# Fitting a nanobody to a FadR/GntR family regulator

How can a binder cover exposed hydrocarbon while also satisfying the polar groups scattered through it? This is the problem posed by a site on a FadR/GntR family transcriptional regulator from Pseudomonadota, where helices carrying greasy and acidic side chains meet loops with accessible backbone.

Target sequence: NRGSLSDTVYEALHELITTGAFAENSRLPSENDLALEYKVSRPVLRQALSRLRNEGLVESRQGSGSFVSRRATGSISFG

Starting nanobody (VHH): QVQLQESGGGLVQPGGSLRLSCAASGTPIYYNVLGWYRQAPGKERELVASIFGEYLRNYAESVEGRFTISRDNVKNTLYLQMNSLKPEDTAMYYCRDYDYNSWGQGTQVTVSS

Backbone model:
Amino acid sequence: NRGSLSDTVYEALHELITTGAFAENSRLPSENDLALEYKVSRPVLRQALSRLRNEGLVESRQGSGSFVSRRATGSISFG
Amino acid sequence: QVQLQESGGGLVQPGGSLRLSCAASGTPIYYNVLGWYRQAPGKERELVASIFGEYLRNYAESVEGRFTISRDNVKNTLYLQMNSLKPEDTAMYYCRDYDYNSWGQGTQVTVSS
């Protein structure tokens, strides 16, 4: 057992962020909505978010939720 | 593979509304990660809104509260409802299917008095 639903959620969110599915400095969906979408408990979801936060991809804003860091998103380049 | 075609752009006065459509063909877009981007002259293309999973939406700060992204799985079509339009919203608007990394050709939105 890889044992970590948290790893799976982390990888999914990481891919969404790095492929540009979240706008710069945008608000993430709530922890409850994310947990419902990925079918995990809130503690499992929080573990995934903590990893993203430790990597600088998301940041918490007191009373306002979690946001995608400005440095986590790049401009989409078209050749 | 998916083919995407935007429509619904046009000229509108500030404060007006438009609804953009992105018709998909070739494969269902059901549950795909989809987004609307825009590119103003001289600027880089930027994400406006995205939809992923059944319930999840993300919006650029500049459009939150004014724009709404949605999808109709029966019509295989992504929508962007744009209300309270401002001159700053003037741009070519593109839809993207992230699962296939596919883009439409764009529809022009011009907000001018």
């Amino acid at each position: 057992n890889r044992g970590s639903l948290s790893d799976t959620v982390y990888e999914a969110l990481h891919e969404l962020i790095t492929t540009g599915a979240f706008a710069e400095n945008s608000r993430l969906p709530s922890e409850n909505d994310l947990a419902l979408e990925y079918k995990v408990s809130r503690p499992v979801l929080r573990q995934a978010l903590s990893r993203l936060r430790n990597e600088g991809l998301v940041e918490s804003r007191q009373g306002s939720g979690s946001f995608v860091s400005r440095r986590a998103t790049g401009s989409i380049s078209f050749g | 593979q998916v083919q995407l075609q935007e429509s619904g752009g046009g000229l509108v006065q500030p404060g007006g509304s438009l609804r953009l459509s992105c018709a998909a063909s070739g494969t269902p877009i059901y549950y795909n990660v989809l987004g609307w981007y825009r590119q103003a002259p001289g600027k880089e293309r930027e994400l406006v809104a995205s939809i992923f999973g059944e319930y999840l939406r993300n919006y650029a700060e500049s459009v939150e509260g004014r724009f709404t992204i949605s999808r109709d799985n029966v019509k295989n079509t992504l929508y962007l409802q744009m209300n309270s339009l401002k001159p700053e919203d003037t741009a070519m608007y593109y839809c993207r299917d992230y699962d296939y990394n596919s883009w439409g050709q764009g529809t022009q939105v011009t907000v001018s008095s």

All structures and binding effects here come from computed models of the complex, and none is measured. Numbering runs sequentially along each chain, without an antibody numbering scheme. Mutations are always in the nanobody, and residues of the regulator are marked as the target's. Each mutant is made from and compared with the baseline, the best design so far.

## 1. L56K

Is L56K, in CDR2, predicted to damage the interface?

Result: Yes, binding likely suffers badly. Leu56 lies against target Pro29, Asp33 and Glu37, whereas the lysine mutant has no reliable docked arrangement. A positive charge looks attractive beside these acids, but leucine's branched hydrocarbon probably fits the proline and the acids' carbon stems better.

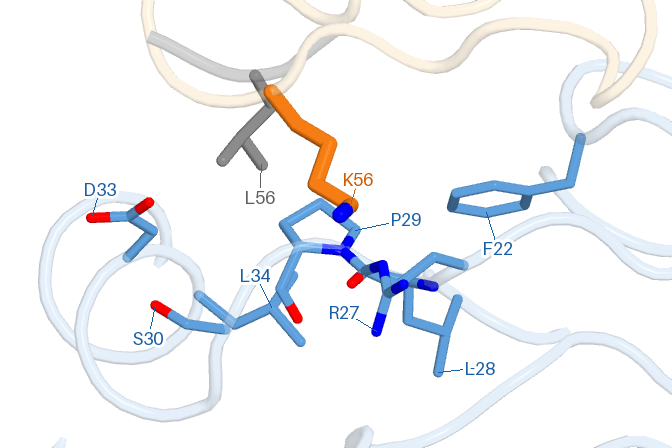
L56K overlaid on the earlier pose, with the old side chain gray, the new one orange and target residues, including Pro29, Asp33 and Leu34, blue. These views use one predicted model apiece and draw its polar contacts as dashes; the discussion ignores those that don't recur across predictions.

## 2. G53R and L56F

Do G53R and L56F, both in CDR2, undermine the baseline's predicted binding?

Result: Yes, severely. Gly53 only grazes target Glu37, while Leu56 rests on target Pro29, Asp33 and Glu37. With both enlarged, the model finds no convincing complex. Crowding is plausible, though either mutation could be responsible.

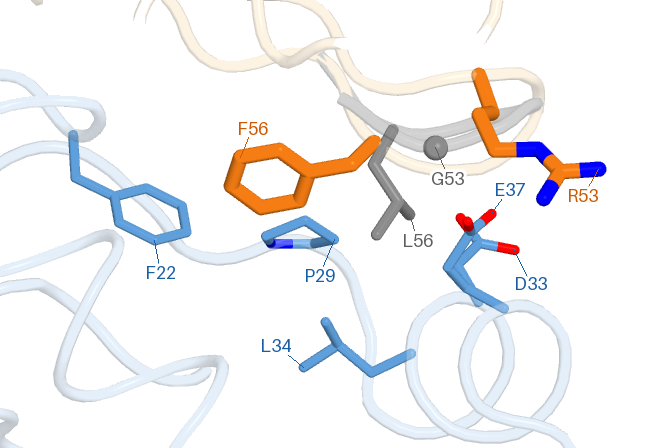
G53R and L56F overlaid on the earlier pose, near target Pro29, Asp33 and Glu37.

## 3. L56D and R96K

With L56D in CDR2 and R96K in CDR3, is binding expected to be tighter or looser?

Result: Much looser, with no dependable pose. Aspartate replaces leucine's packing surface with a negative charge near target Asp33 and Glu37, inviting repulsion. Lysine may also fail to reproduce Arg96's hydrogen bond to the backbone of target Thr19. The two effects cannot be separated.

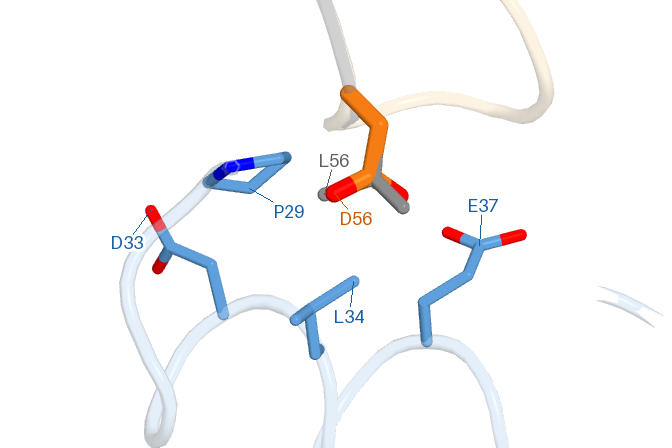
L56D overlaid on the earlier pose, beside target Pro29, Asp33, Leu34 and Glu37.

## 4. R96D

Does R96D, in CDR3, harm the modelled interface?

Result: Yes, binding likely suffers. Aspartate cannot donate arginine's hydrogen bond to the target Thr19 backbone and makes no lasting contact. The nanobody's Tyr37 also loses its bond to target Gly20, and Leu47 leaves target Phe22. Phe52 trades target Leu16 for Tyr38, and Tyr55 gains target Asp33 and Leu36, but this apparently does not compensate.

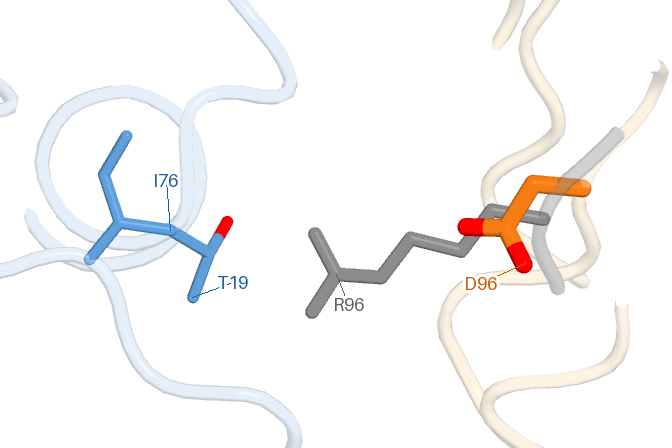
R96D shown with target Thr19 and Ile76.

## 5. S50V and L56R

Do the CDR2 mutations S50V and L56R weaken what the baseline is predicted to do well?

Result: Yes, greatly, and no credible complex emerges. Valine lacks the hydroxyl through which Ser50 bonds to the backbone of target Ala21. Arginine puts a long, charged chain where leucine packs against target Pro29. Either change could account for the loss.

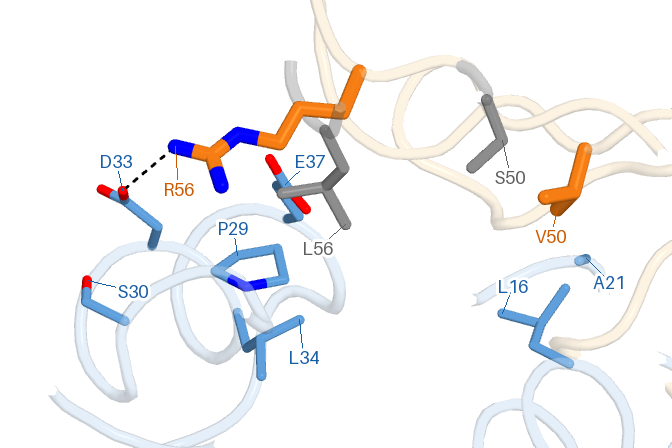
S50V and L56R near target Ala21, Pro29, Asp33 and Glu37.

## 6. S50L and Y98V

Should S50L in CDR2, together with Y98V in CDR3, tighten or loosen predicted binding?

Result: It loosens sharply, and the docking becomes uncertain. Leucine cannot keep Ser50's hydrogen bond to target Ala21. Valine is much smaller than Tyr98, which covers target Thr19, Gly20 and Ala21 and bonds to the Gly20 backbone. Both mutations plausibly loosen the hold on the same loop.

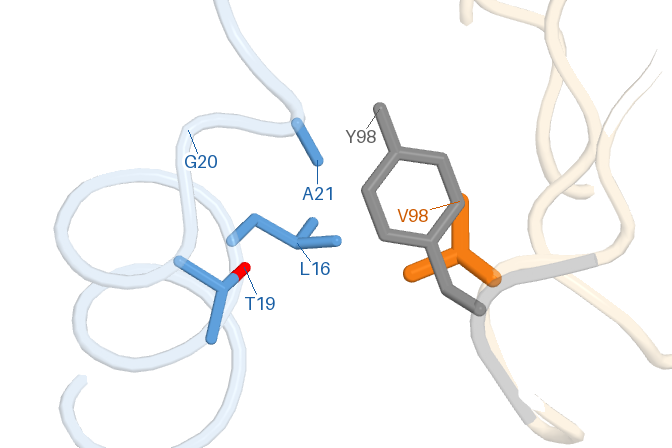
Y98V beside target Leu16, Thr19, Gly20 and Ala21.

## 7. Y98F and D99Y

Are Y98F and D99Y, neighbours in CDR3, expected to damage the interface?

Result: No, they likely benefit binding, and this mutant becomes the baseline. Phe98 keeps only the packing on target Ala21, giving up the Gly20 hydrogen bond. Neither Asp99 nor Tyr99 touches the target consistently.

Elsewhere, the nanobody's Tyr55 settles onto target Asp33 and Leu36 and forms a backbone hydrogen bond with target Glu37. Its framework loses contacts with target Gly20, Ile76 and Phe78. A shift toward the acidic helix may help, although R96D brings similar Tyr55 packing without a benefit. Neither mutation can be credited alone.

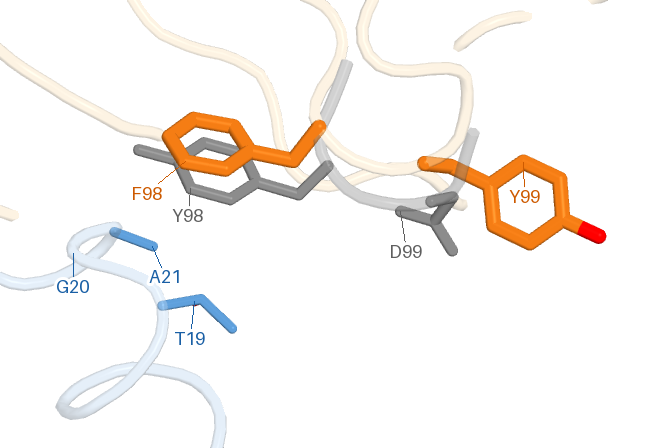
Y98F and D99Y with target Thr19, Gly20 and Ala21.

## 8. Y31D

Does Y31D, in CDR1, undercut the baseline's computed binding?

Result: No, it builds on it and is carried forward. Neither tyrosine nor aspartate makes steady contact with the target here, so the contacts do not explain the gain.

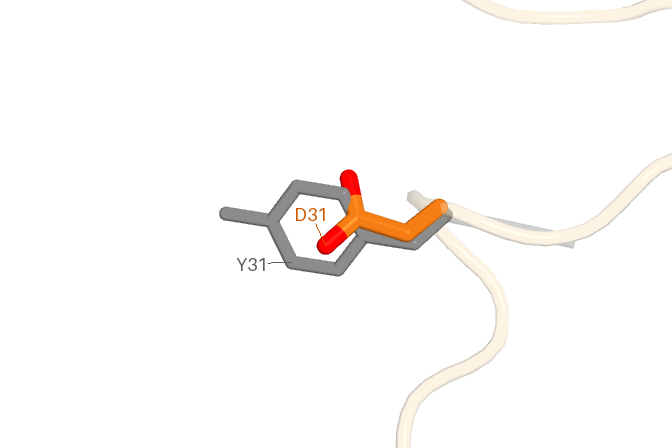
Y31D, with no target residue close enough to be drawn.

## 9. F52K

Is the CDR2 mutant F52K predicted to bind more tightly or more loosely?

Result: More tightly, and Lys52 joins the baseline. By this stage Phe52 packs only against target Tyr38, while lysine reaches both Tyr38 and Leu16. Its flexible hydrocarbon stem may span the two better than a rigid ring does. The charge could suit the acidic surroundings, but no salt bridge appears.

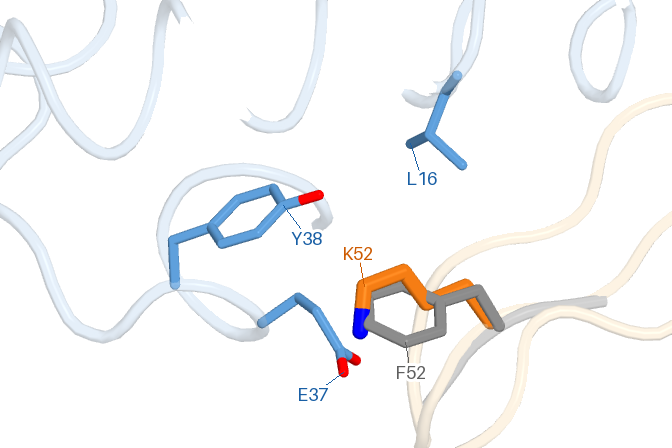
F52K beside target Leu16, Glu37 and Tyr38.

## 10. E54K and R57I

Do E54K and R57I, in CDR2, harm the predicted interface?

Result: Yes, binding likely suffers greatly. Lys54 retains the backbone hydrogen bond to target Glu37, and Ile57 skims target Pro29 just as Arg57 does. These unchanged contacts leave the drop unexplained, and the pair does not reveal which mutation is at fault.

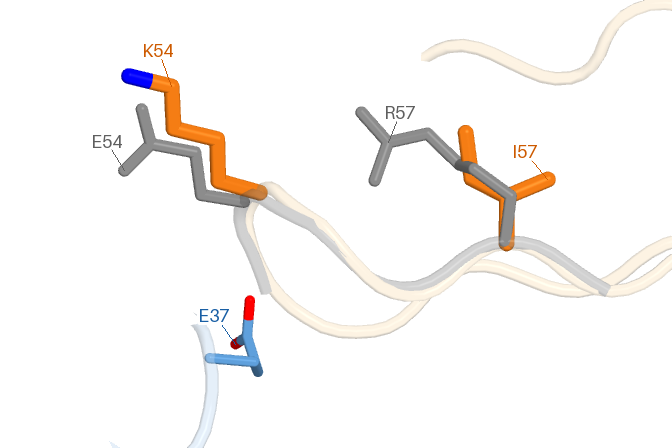
E54K and R57I shown with target Glu37.

## 11. N58M

Does N58M, in CDR2, erode the baseline's predicted binding?

Result: Yes, it does. Asn58 packs against target Phe22 and hydrogen-bonds to target Ser26 and the backbone of Ala23 and Arg27. Methionine contacts target Phe22, Ser26 and Pro29, and the nanobody's Phe98 picks up target Gly20, but the bonds at position 58 vanish. Extra packing seems a poor exchange for an amide that both donates and accepts hydrogen bonds.

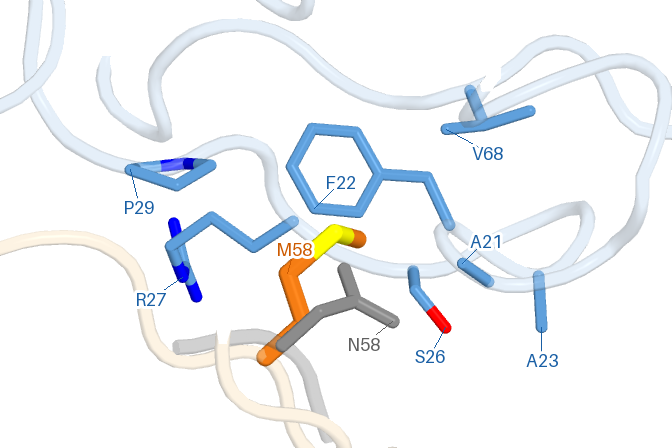
N58M among target Phe22, Ala23, Ser26, Arg27 and Pro29.

## 12. K52N

Would K52N, in CDR2, make modelled binding tighter or looser?

Result: Far looser. Lys52 lies against target Leu16 and Tyr38, while the asparagine mutant yields no trustworthy pose. Asparagine is probably too short and polar for this surface, which both lysine and phenylalanine can reach with hydrocarbon.

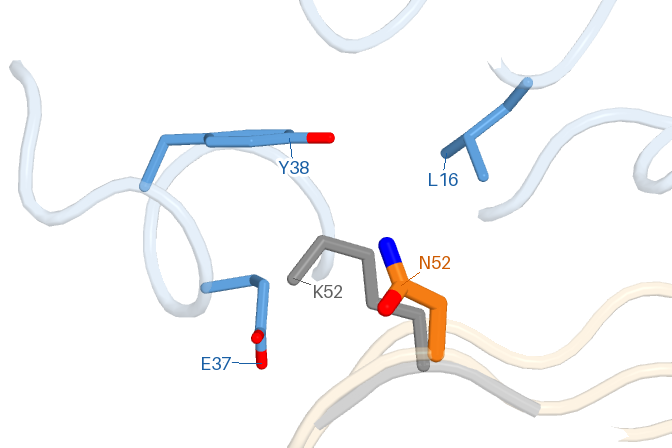
K52N near target Leu16, Glu37 and Tyr38.

## 13. N58S

Is N58S, in CDR2, predicted to damage the interface?

Result: Yes, binding likely suffers badly. Serine keeps the contact with target Phe22 and the hydrogen bond to Ser26, but loses the bonds to the Ala23 and Arg27 backbone. The nanobody's Phe98 again gains target Gly20. Polarity alone appears insufficient without the reach to bridge the loop.

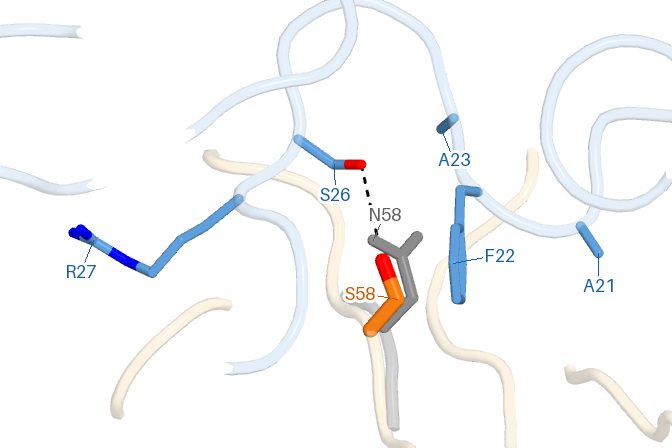
N58S beside target Phe22, Ala23, Ser26 and Arg27.

## 14. Y55P and F98I

Do Y55P in CDR2 and F98I in CDR3 undermine the baseline's expected binding?

Result: Yes, severely. Pro55 still touches target Asp33 and Glu37 but loses Leu36, and the backbone hydrogen bonds from nanobody positions 54 and 55 to target Glu37 disappear. Proline has no backbone NH and restricts loop shape, making it the likelier cause. Ile98 keeps the contact with target Ala21, though a contribution from it cannot be excluded.

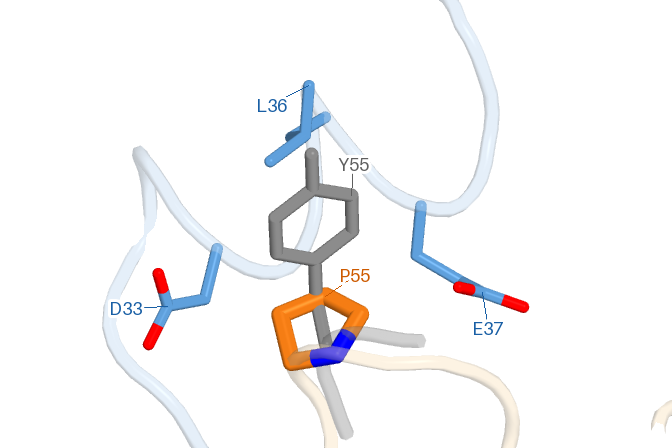
Y55P against target Asp33, Leu36 and Glu37.

## 15. S50F

Is the CDR2 mutant S50F expected to hold the target more tightly or more loosely?

Result: Much more loosely, with no well-defined complex. Phenylalanine removes the hydrogen bond to the target Ala21 backbone and adds a ring where room is probably scarce. This fits the earlier valine and leucine mutants, but here position 50 changes alone.

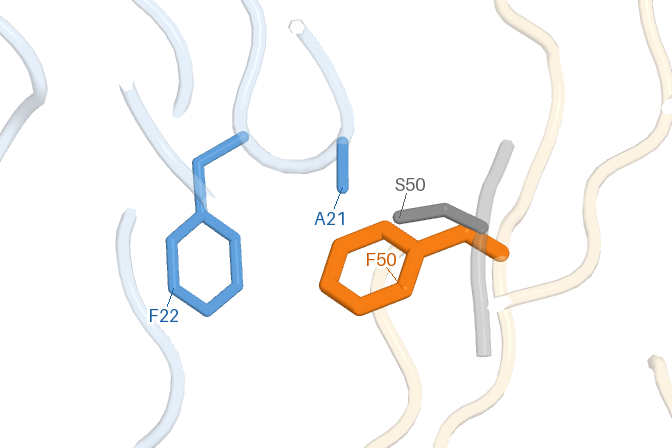
S50F next to target Ala21 and Phe22.

## 16. Y59K

Does Y59K, in CDR2, harm the computed interface?

Result: Yes, binding likely suffers greatly. Tyr59 only brushes target Ser26, yet the lysine mutant cannot be docked with confidence. So faint a contact does not explain the loss. The ring may instead support the nanobody's own structure beside Asn58.

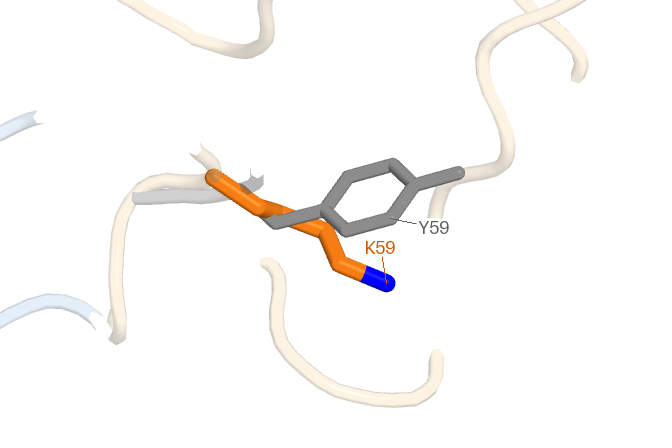
Y59K overlaid on the earlier pose, with no target residue near enough to be drawn.

## 17. N58F

Does N58F, in CDR2, undercut what the baseline is predicted to achieve?

Result: Yes, by a wide margin. The ring packs against target Phe22, Ala23 and Ser26 but makes none of asparagine's hydrogen bonds. As with methionine, it probably covers polar groups on the loop without giving them a partner.

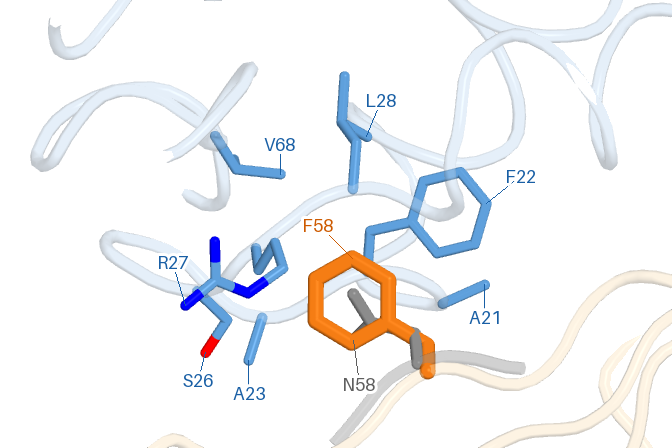
N58F among target Phe22, Ala23, Ser26 and Arg27.

## 18. E54R

Does E54R, in CDR2, make predicted binding tighter or looser?

Result: Neither; it should bind about as well, and the baseline keeps Glu54. The hydrogen bond to target Glu37 uses the nanobody's backbone and survives the charge reversal. This tolerance hints that R57I drives the loss in mutant 10, although lysine is never tested alone at position 54.

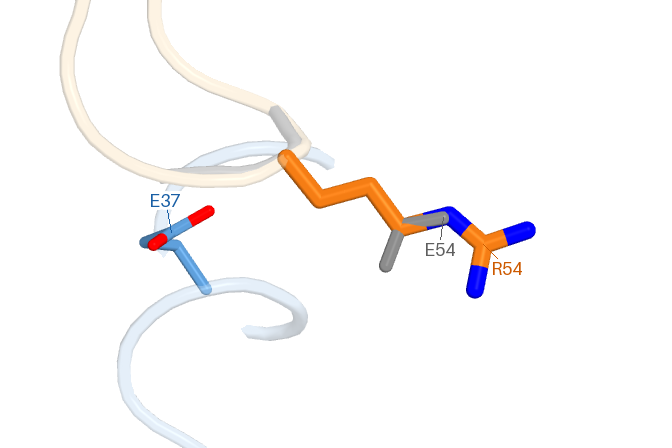
E54R beside target Glu37.

## 19. Y55K

Is Y55K, in CDR2, expected to damage the interface?

Result: Yes, binding likely suffers badly. Tyr55 packs against target Asp33, Leu36 and Glu37, whereas lysine makes only glancing contact with the acids. The backbone bonds from nanobody positions 54 and 55 to target Glu37 are also lost. Since both lysine and proline mutants lose them, the ring may be what seats this turn on the helix.

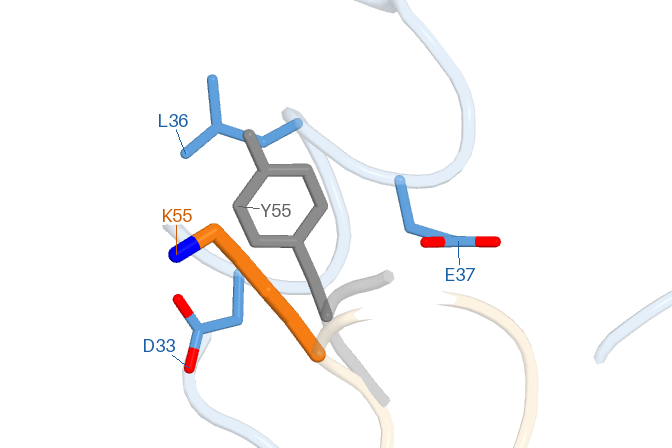
Y55K near target Asp33, Leu36 and Glu37.

## The resulting design

The best design overall is mutant 9, which carries Y31D, F52K, Y98F and D99Y. It is predicted to bind far better than the starting nanobody, and its interface is modelled with confidence.

Final sequence: QVQLQESGGGLVQPGGSLRLSCAASGTPIYDNVLGWYRQAPGKERELVASIKGEYLRNYAESVEGRFTISRDNVKNTLYLQMNSLKPEDTAMYYCRDFYYNSWGQGTQVTVSS

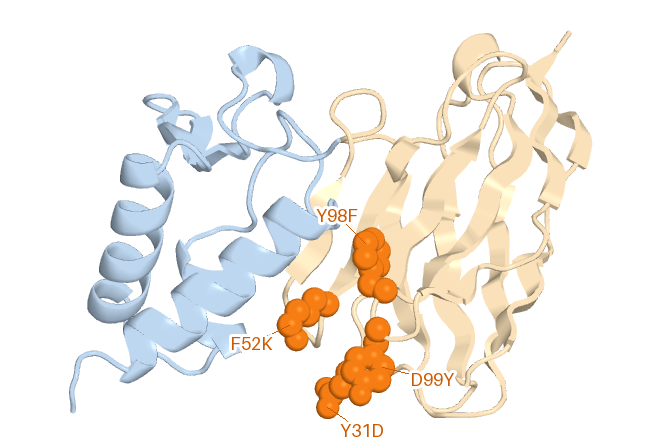
The whole final complex, with the target pale blue, the nanobody pale orange and the side chains that differ from the start as orange spheres.

## What this target wants

The predictions favor an interface carried mainly by CDR2. Against the acidic helix, they favor packing: an aromatic Tyr55 over target Asp33, Leu36 and Glu37, and a branched Leu56 against target Pro29, Asp33, Leu34, Glu37 and Tyr38. Position 52 does best with lysine, whose long chain reaches target Leu16 and Tyr38. Position 54 contributes its backbone and accepts either glutamate or arginine.

Against the target's loop, they favor precise hydrogen bonding: a small Ser50 for the Ala21 backbone and the Asn58 amide for Ala23, Ser26 and Arg27. Around this core, the nanobody's Val33 touches target Leu16, and its Leu47 and Phe98 cover target Ala21. Framework Glu61 hydrogen-bonds to target Asn25, and Glu64 forms a salt bridge with target Arg27. Of these outer positions, only 98 is varied.

The models disfavor lysine at 55 or 56 despite the nearby acids, a short polar residue at 52, bulky hydrocarbon at 50 and every replacement tried at 58. They also favor keeping Tyr59 and, in the starting design, Arg96 over aspartate, although neither makes a steady contact in the final complex.